Client: The target is a Mesorhizobium polyketide cyclase: MNRYTVETMSGAEPVSVSYAKTVSAKSAAEWVTGRNVQDWQEETEWVRVTDNTNRVVYKFAFKSPWDGF

The starting antibody Fv is: VH: QVQLVQSGAEVKKPGASVKVSCKGSGYNFAKYSIHWVRQAPGQRLEWIGEINMEYDIEKYNQKFKGRVTLTVDISASTAYMELSSLRSEDTAVYYCARSDGGDALDIWGQGTLVTVSS VL: DVVMTQSPLSLPVTPGEPASISCRSSQSLTFGGGNTKLNWYLQKPGQSPQLLIYGASNRASGVPDRFSGSGSGTDFTLKISRVEAEDVGVYYCMQEGHLPYTFGQGTKVEIK

Here is the predicted structure of the unmutated complex.
């Protein structure tokens, strides 16, 4: 498991900072926010996840709750 | 009886730090999150952060810009909130509250008044 | 941040009469499976807040059935079917769907 810094973002501004140990950046984003995520495609609300061990940054957006109905 | 009991009122000068304690009793302390919420005089409630002992997750409101540190001592069934670089606008009642993973804050401490004055 | 807007901000009531408080969020609070991240709290004079309603419509343990919550998406309502003297205080809605979590301004309920 790696340590992640998870930031919820409004545009370029972080509005929260969280810390989690998980098996992946995606699971860090999902466990911290309680929401499913997908790759970021310029959404204004998004999640920036930093893998503090490998120094890699991931960018996620939230999935629609109705996707796949 | 499930309860959260907080440390007593504090008076601080600007630039100092304060550490508020929150002791849980009557339940399995480590199975619940502890949230911290404050209320300045005449103002709405404001969420500060959450510490989840079961999953080792800490969440912070960026408004406090890293001035807040949340910790726990599981063996003492006690959570702590430390707020550094105090300003007069930090004068408020600080509450701890527990959540059972559904994020509802079902038990609250009695509150701790922190007064910051020069 | 998600903005929570309550109305009215002041609500004088006569004991025995109904009361209704509105809460609106700037973003949807309804998620997969119909999970709604909206809670209501009452802060009685001189006391800590206490949980009334969670998940928009579920009464917390020990809360009288005169309290009910409804709504989804961005529009929510707390109703008190018959206001009693012990119901005075400030009512807050809180969203827990978007970090950071945020509260409404509060609605002060008082006996007139």
């Amino acid at each position: 498991m790696n340590r992640y810094t998870v930031e919820t973002m409004s545009g370029a501004e972080p509005v929260s900072v969280s810390y989690a140990k998980t098996v992946s950046a995606k699971s860090a984003a999902e466990w911290v926010t309680g929401r499913n995520v997908q790759d970021w495609q310029e959404e204004t609300e998004w999640v920036r996840v930093t893998d503090n061990t490998n120094r890699v940054v991931y960018k996620f957006a939230f999935k629609s709750p109705w996707d796949g109905f | 009886q499930v309860q959260l009991v907080q440390s007593g009122a504090e008076v601080k000068k600007p630039g100092a730090s304060v550490k508020v304690s929150c002791k849980g009793s009557g339940y399995n302390f480590a199975k619940y999150s502890i949230h911290w919420v404050r209320q300045a005089p005449g103002q709405r409630l404001e969420w500060i952060g959450e510490i989840n002992m079961e999953y080792d997750i800490e969440k912070y409101n960026q408004k406090f810009k890293g001035r807040v540190t949340l910790t726990v001592d599981i063996s003492a069934s006690t959570a702590y909130m430390e707020l550094s670089s105090l300003r007069s606008e930090d004068t408020a009642v600080y509450y701890c509250a527990r959540s059972d993973g559904g994020d509802a804050l079902d038990i609250w401490g009695q509150g701790t008044l922190v007064t910051v004055s020069s | 941040d998600v903005v929570m807007t309550q109305s009215p901000l002041s609500l004088p009531v006569t004991p025995g009469e109904p009361a209704s408080i509105s809460c609106r969020s700037s973003q949807s609070l309804t998620f997969g499976g119909g999970n709604t991240k909206l809670n209501w709290y009452l802060q009685k004079p001189g006391q800590s807040p206490q949980l009334l309603i969670y998940g928009a419509s579920n009464r917390a343990s020990g809360v009288p059935d005169r309290f009910s919550g409804s709504g989804s998406g961005t529009d929510f309502t707390l109703k008190i079917s018959r206001v009693e003297a012990e119901d005075v205080g400030v009512y807050y809605c809180m969203q827990e769907g978007h970090l950071p979590y945020t509260f409404g301004q509060g609605t002060k309920v008082e006996i007139k």

Where do they meet?

Consultant: Every structure and binding effect here is computed, not measured. HC and LC mark the antibody's heavy and light chains, each numbered sequentially.

HC Glu58, Tyr60 and Gln62 form backbone hydrogen bonds with a target strand at Tyr19, Val17 and Val15. HC Tyr55, Ile57 and Lys59 lie against the target helix carrying Trp31 and Val32. LC Leu99 and Pro100 add nonpolar contacts, while LC Phe31 and His98 meet target Arg35.

Client: What's the predicted effect of LC Gly32 to Ser on binding?

Consultant: Neutral. In CDR-L1, glycine grazes target Pro65, and serine also brushes Gly68 and Phe69, apparently too lightly to matter. The starting Fv remains the working design.

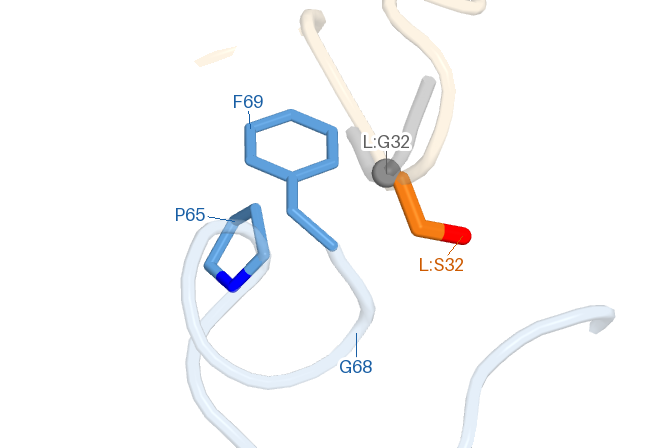
LC Gly32 to Ser, with the old residue gray, the new orange, and target Pro65, Gly68 and Phe69 blue. Dashes in these pictures mark polar contacts in a single prediction; the text follows the consensus of the predictions, so the two can differ.

Client: Does HC Tyr55 to Trp with LC Leu99 to Met weaken binding?

Consultant: Yes, it is predicted to. The tyrosine rests on target Trp31, and the leucine on target Thr8, Val32 and Thr33. The replacements may fit less well, but this candidate has no reliable placement, so its contacts are unknown.

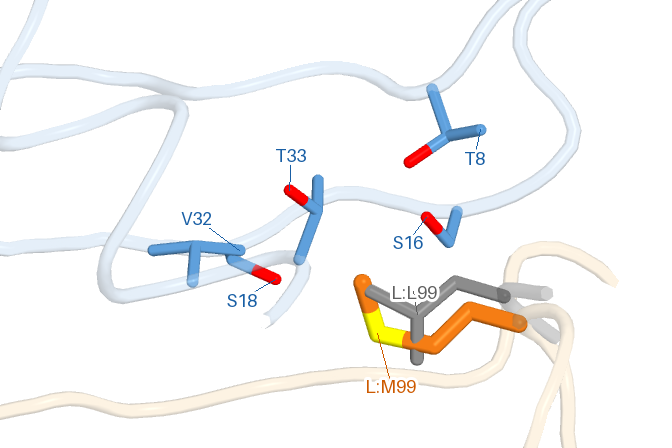
LC Leu99 to Met beside target Thr8, Val32 and Thr33.

Client: True or false: HC Glu58 to Leu would outperform the working design.

Consultant: False, it should bind far worse. This CDR-H2 residue bonds to target Tyr19 through its backbone, which leucine could also do. The candidate's pose is uncertain, and the contacts don't explain the loss.

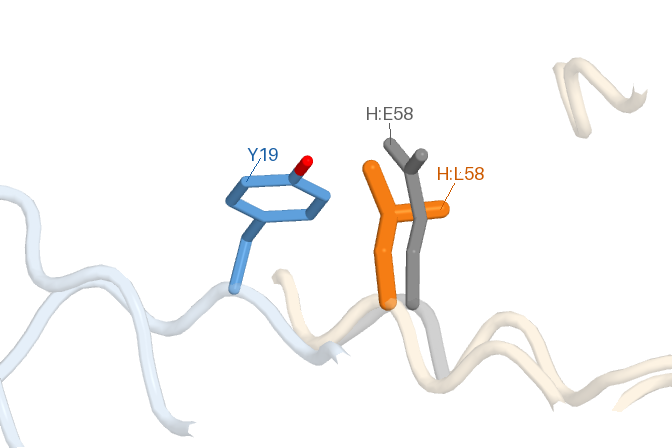
HC Glu58 to Leu beside target Tyr19.

Client: Might HC Ile57 to Leu with LC Leu99 to Val bind more poorly?

Consultant: Yes, much poorer binding is expected. The isoleucine touches target Ala20 and Trp31, and the leucine reaches the same helix. No dependable pose emerges. Both replacements stay hydrophobic, suggesting that shape matters at one or both positions.

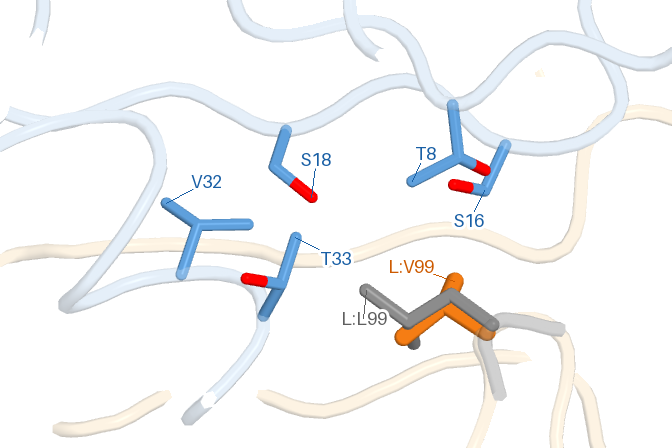
LC Leu99 to Val, overlaid on the earlier pose near target Thr8, Val32 and Thr33.

Client: Say we put in HC Lys55 for Tyr. Gain, loss, or no real change?

Consultant: A predicted gain. Like tyrosine, lysine lies against target Trp31. Its methylenes can cover the ring, and its positive charge may favor the aromatic face. It joins the working design.

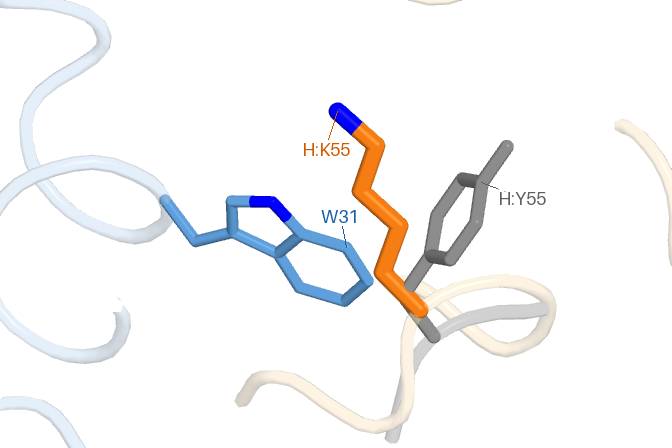
HC Tyr55 to Lys beside target Trp31.

Client: How should HC Asn52 to Asp with HC Glu58 to Leu affect binding?

Consultant: Positively. The leucine keeps the backbone bond to target Tyr19 and now also presses against that residue. HC position 52 has no lasting target contact either way. Leucine alone fares badly in the starting Fv, so its value may depend on HC Lys55 or Asp52. Both substitutions carry forward.

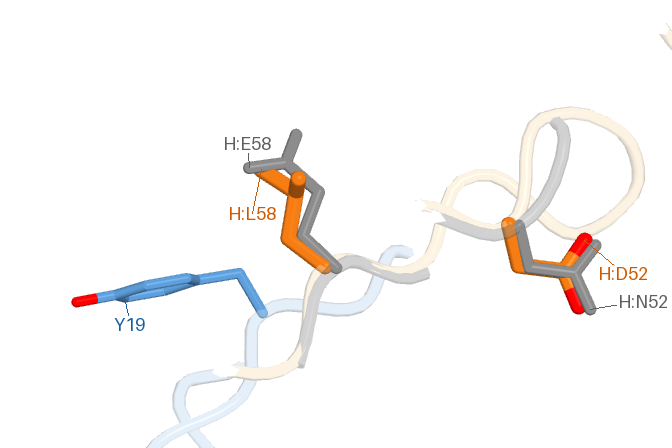
HC Glu58 to Leu and HC Asn52 to Asp, with target Tyr19.

Client: Does HC Ala30 to Thr with HC Gly102 to Tyr weaken binding?

Consultant: Yes, greatly, in the prediction. Neither original residue, in CDR-H1 and CDR-H3 respectively, steadily touches the target, and the candidate cannot be placed reliably. Contacts don't explain this, though altered loop shape might.

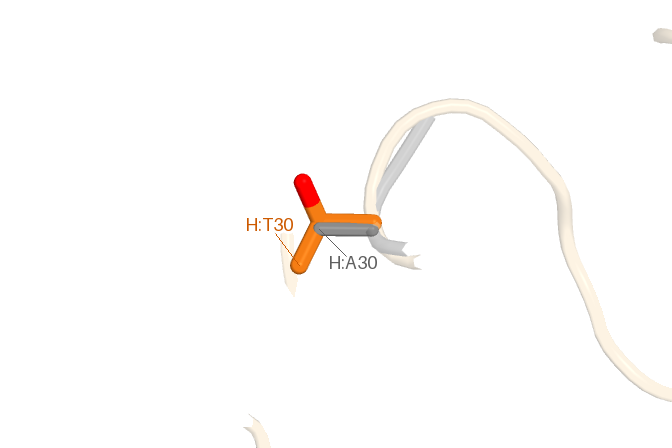
HC Ala30 to Thr, overlaid on the earlier pose.

Client: True or false: HC Glu54 to Pro with LC Gly32 to Ser would outperform the working design.

Consultant: True, it should bind better, and both are kept. Neither new residue holds a target contact, but HC Ile57 gains one with target Val32. Proline may stiffen CDR-H2 helpfully, since the serine alone is neutral in the starting Fv, but no candidate isolates the proline.

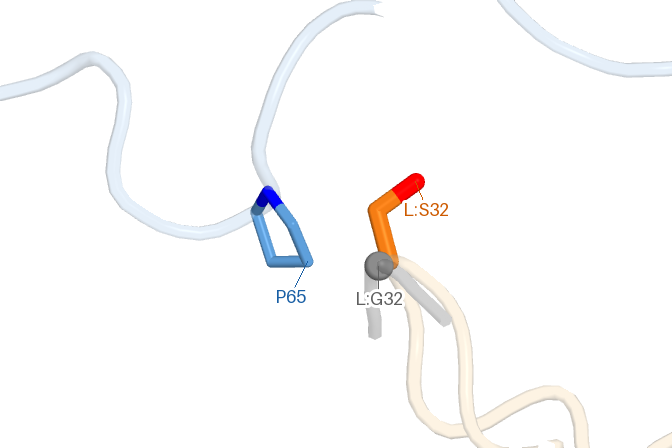
LC Gly32 to Ser with target Pro65.

Client: Might HC Lys55 to Tyr bind more poorly?

Consultant: Yes, far poorer binding is expected. Restoring tyrosine gives up lysine's contact with target Trp31 and leaves no trustworthy pose. That supports a preference for lysine in this remodelled loop too.

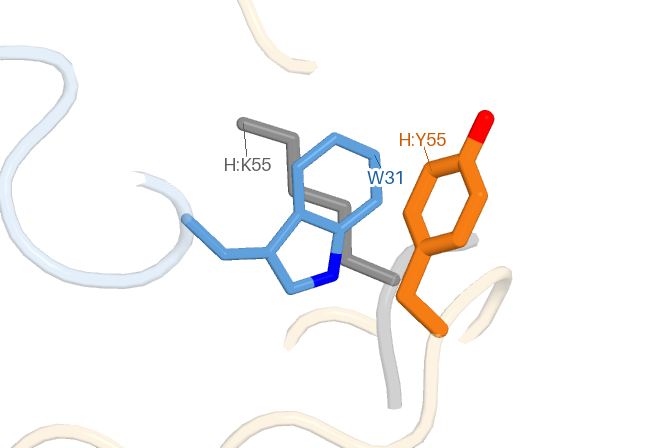
HC Lys55 to Tyr, overlaid on the earlier pose near target Trp31.

Client: Say we introduce HC Tyr32 to His and LC Phe31 to Met. Gain, loss, or no real change?

Consultant: No real change is predicted, so neither is adopted. The HC position makes no steady contact in either form. Methionine leans on target Arg35 as phenylalanine does, suggesting that a ring is optional there.

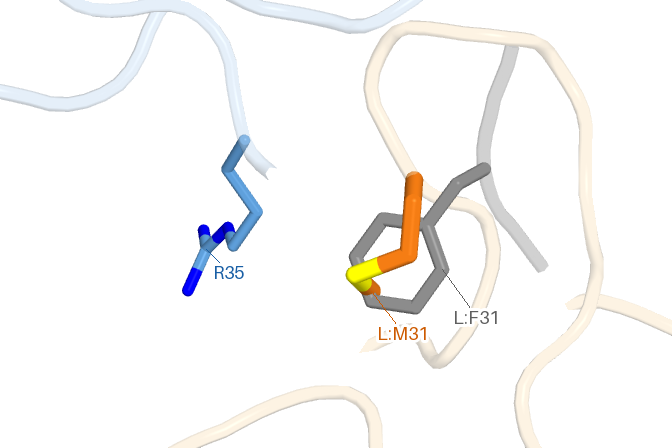
LC Phe31 to Met beside target Arg35.

Client: What's the predicted effect of HC Leu58 to Gly with LC Gly97 to Arg?

Consultant: Strongly negative, with the pose unresolved. Glycine removes the side chain touching target Tyr19 and may loosen the backbone pairing. Arginine adds bulk and positive charge where LC Gly97 skims target Arg35. Either could be responsible.

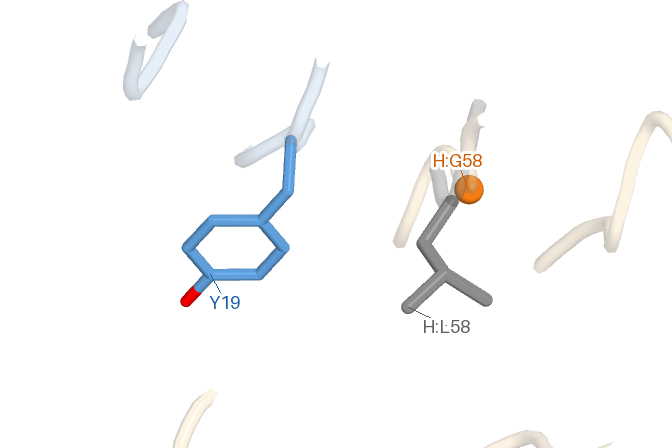
HC Leu58 to Gly, overlaid on the earlier pose near target Tyr19.

Client: Does HC Ile57 to Trp with LC Pro100 to Ile weaken binding?

Consultant: Yes, predicted binding falls sharply. HC Ile57 fits against target Trp31 and Val32, and LC Pro100 against target Val15. The new contacts are uncertain, but tryptophan may crowd the helix, and losing proline may relax CDR-L3.

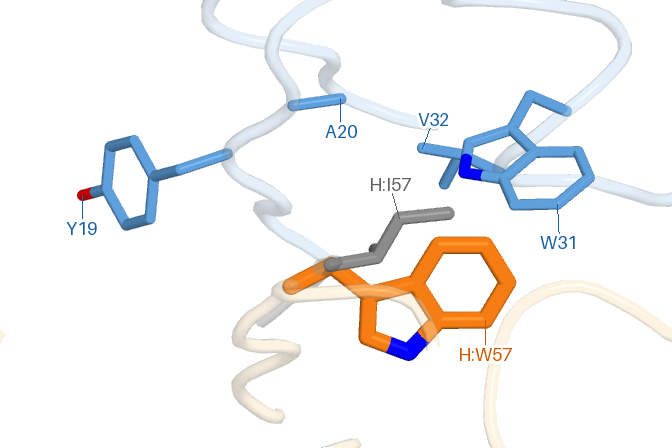
HC Ile57 to Trp beside target Tyr19, Ala20, Trp31 and Val32.

Client: True or false: HC Ile57 to Ser with LC Leu99 to Gln would outperform the working design.

Consultant: False, it should underperform badly, and no clear pose emerges. Both substitutions put polar groups where hydrocarbon meets the target helix, plausibly sacrificing nonpolar contact.

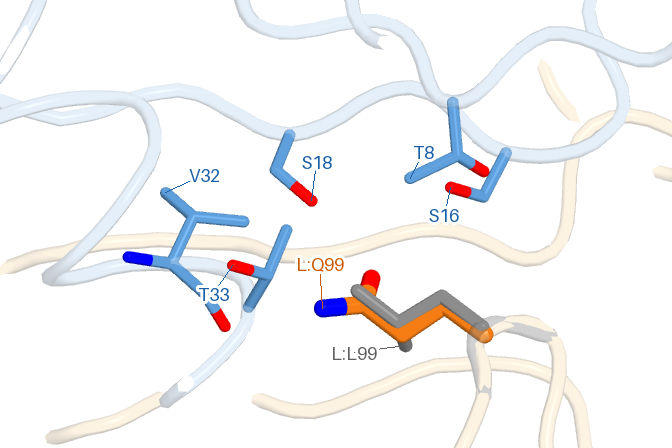
LC Leu99 to Gln, overlaid on the earlier pose near target Thr8 and Thr33.

Client: Might LC Phe31 to Gln with LC Leu99 to Thr bind more poorly?

Consultant: Yes, much weaker binding is expected. Glutamine may cover target Arg35 less well, and threonine may be too short to span target Thr8 and Thr33. Without a dependable pose, both remain inferences.

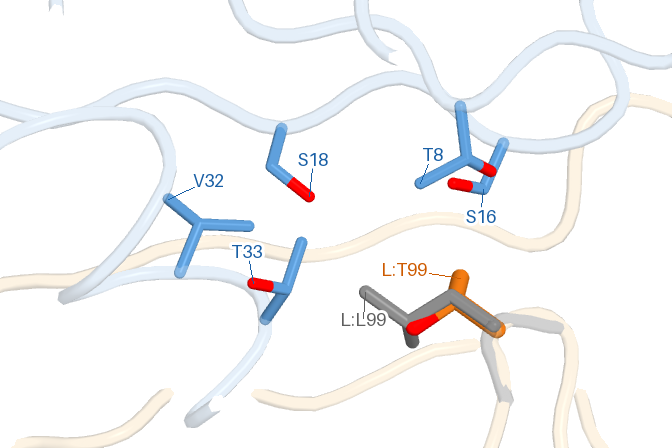
LC Leu99 to Thr, overlaid on the earlier pose near target Thr8 and Thr33.

Client: Say we combine HC Lys55 to Ile and HC Ile57 to Tyr. Gain, loss, or no real change?

Consultant: A large predicted loss. Both original residues touch target Trp31. The candidate's placement is unclear, but lost charge or added bulk could spoil that fit.

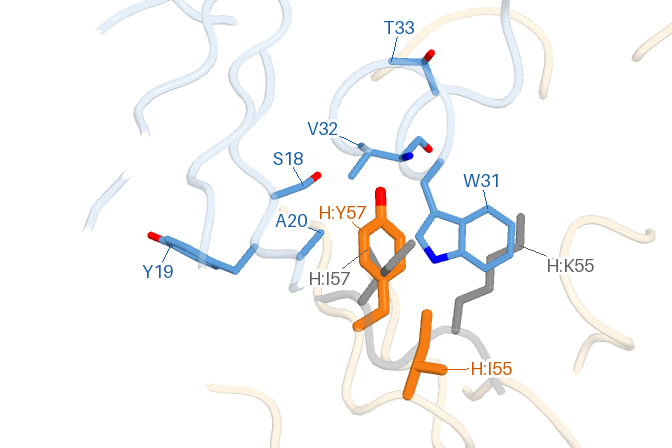
HC Lys55 to Ile and HC Ile57 to Tyr, overlaid on the earlier pose near target Trp31 and Val32.

Client: What's the predicted effect of LC His98 to Glu?

Consultant: Strongly negative. This CDR-L3 histidine hydrogen-bonds to both target Arg35 and Glu45. Glutamate yields no reliable pose. It could suit the arginine, but it normally cannot donate a side-chain hydrogen bond and may repel target Glu45.

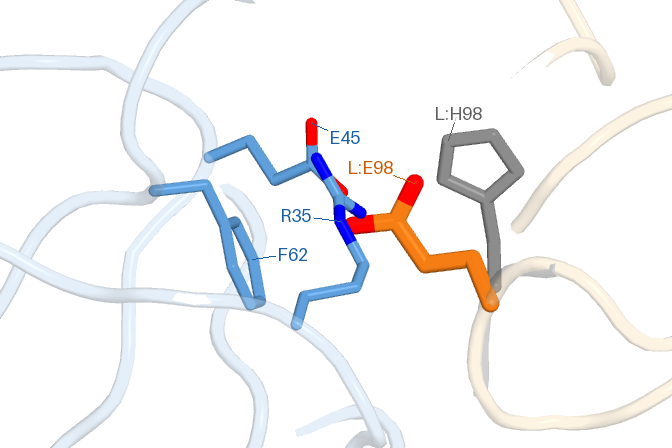
LC His98 to Glu, overlaid on the earlier pose near target Arg35, Glu45 and Phe62.

Client: Does LC Leu99 to Ser weaken binding?

Consultant: Yes, a steep drop is predicted, with no settled pose. Serine could still offer the backbone bond to target Thr8, so the likelier cost is leucine's side-chain contact with target Thr8 and Thr33.

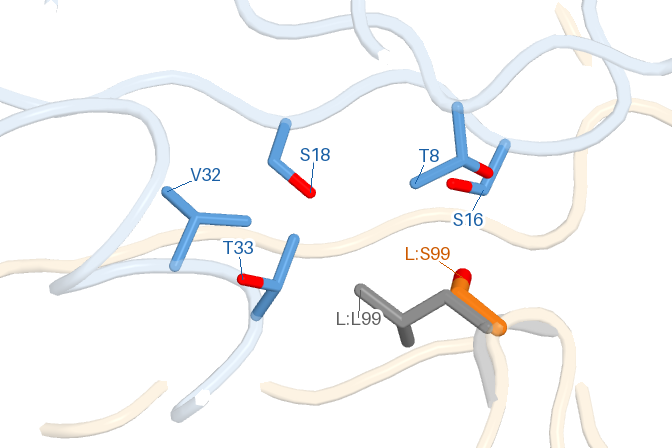
LC Leu99 to Ser, overlaid on the earlier pose near target Thr8 and Thr33.

Client: Which design comes out best?

Consultant: The one carrying HC Asp52, Pro54, Lys55 and Leu58 with LC Ser32: VH: QVQLVQSGAEVKKPGASVKVSCKGSGYNFAKYSIHWVRQAPGQRLEWIGEIDMPKDILKYNQKFKGRVTLTVDISASTAYMELSSLRSEDTAVYYCARSDGGDALDIWGQGTLVTVSS VL: DVVMTQSPLSLPVTPGEPASISCRSSQSLTFSGGNTKLNWYLQKPGQSPQLLIYGASNRASGVPDRFSGSGSGTDFTLKISRVEAEDVGVYYCMQEGHLPYTFGQGTKVEIK

It is predicted to bind far better than the start, with moderate confidence in its interface.

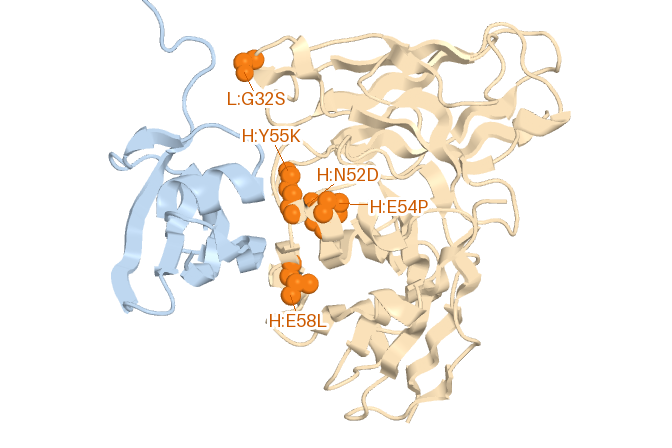
The final complex, with the target pale blue, the binder pale orange, and side chains that differ from the start as orange spheres.

Client: What does this target want from a binder?

Consultant: The predictions favor backbone pairing with its strand through HC Leu58, Tyr60 and Gln62, with leucine favored only alongside HC Asp52 and Lys55. At the target helix, they favor lysine at HC 55 and isoleucine at HC 57, beside the unchanged HC Lys59. They also favor leucine's nonpolar reach at LC 99 and a histidine at LC 98 bridging target Arg35 and Glu45. LC 31 appears to accept phenylalanine or methionine.

They argue against tyrosine at HC 55, glutamate at LC 98, and small or polar residues at LC 99. Replacing HC Ile57, HC Gly102, LC Gly97 or LC Pro100 also looks risky, though that evidence comes only from paired substitutions.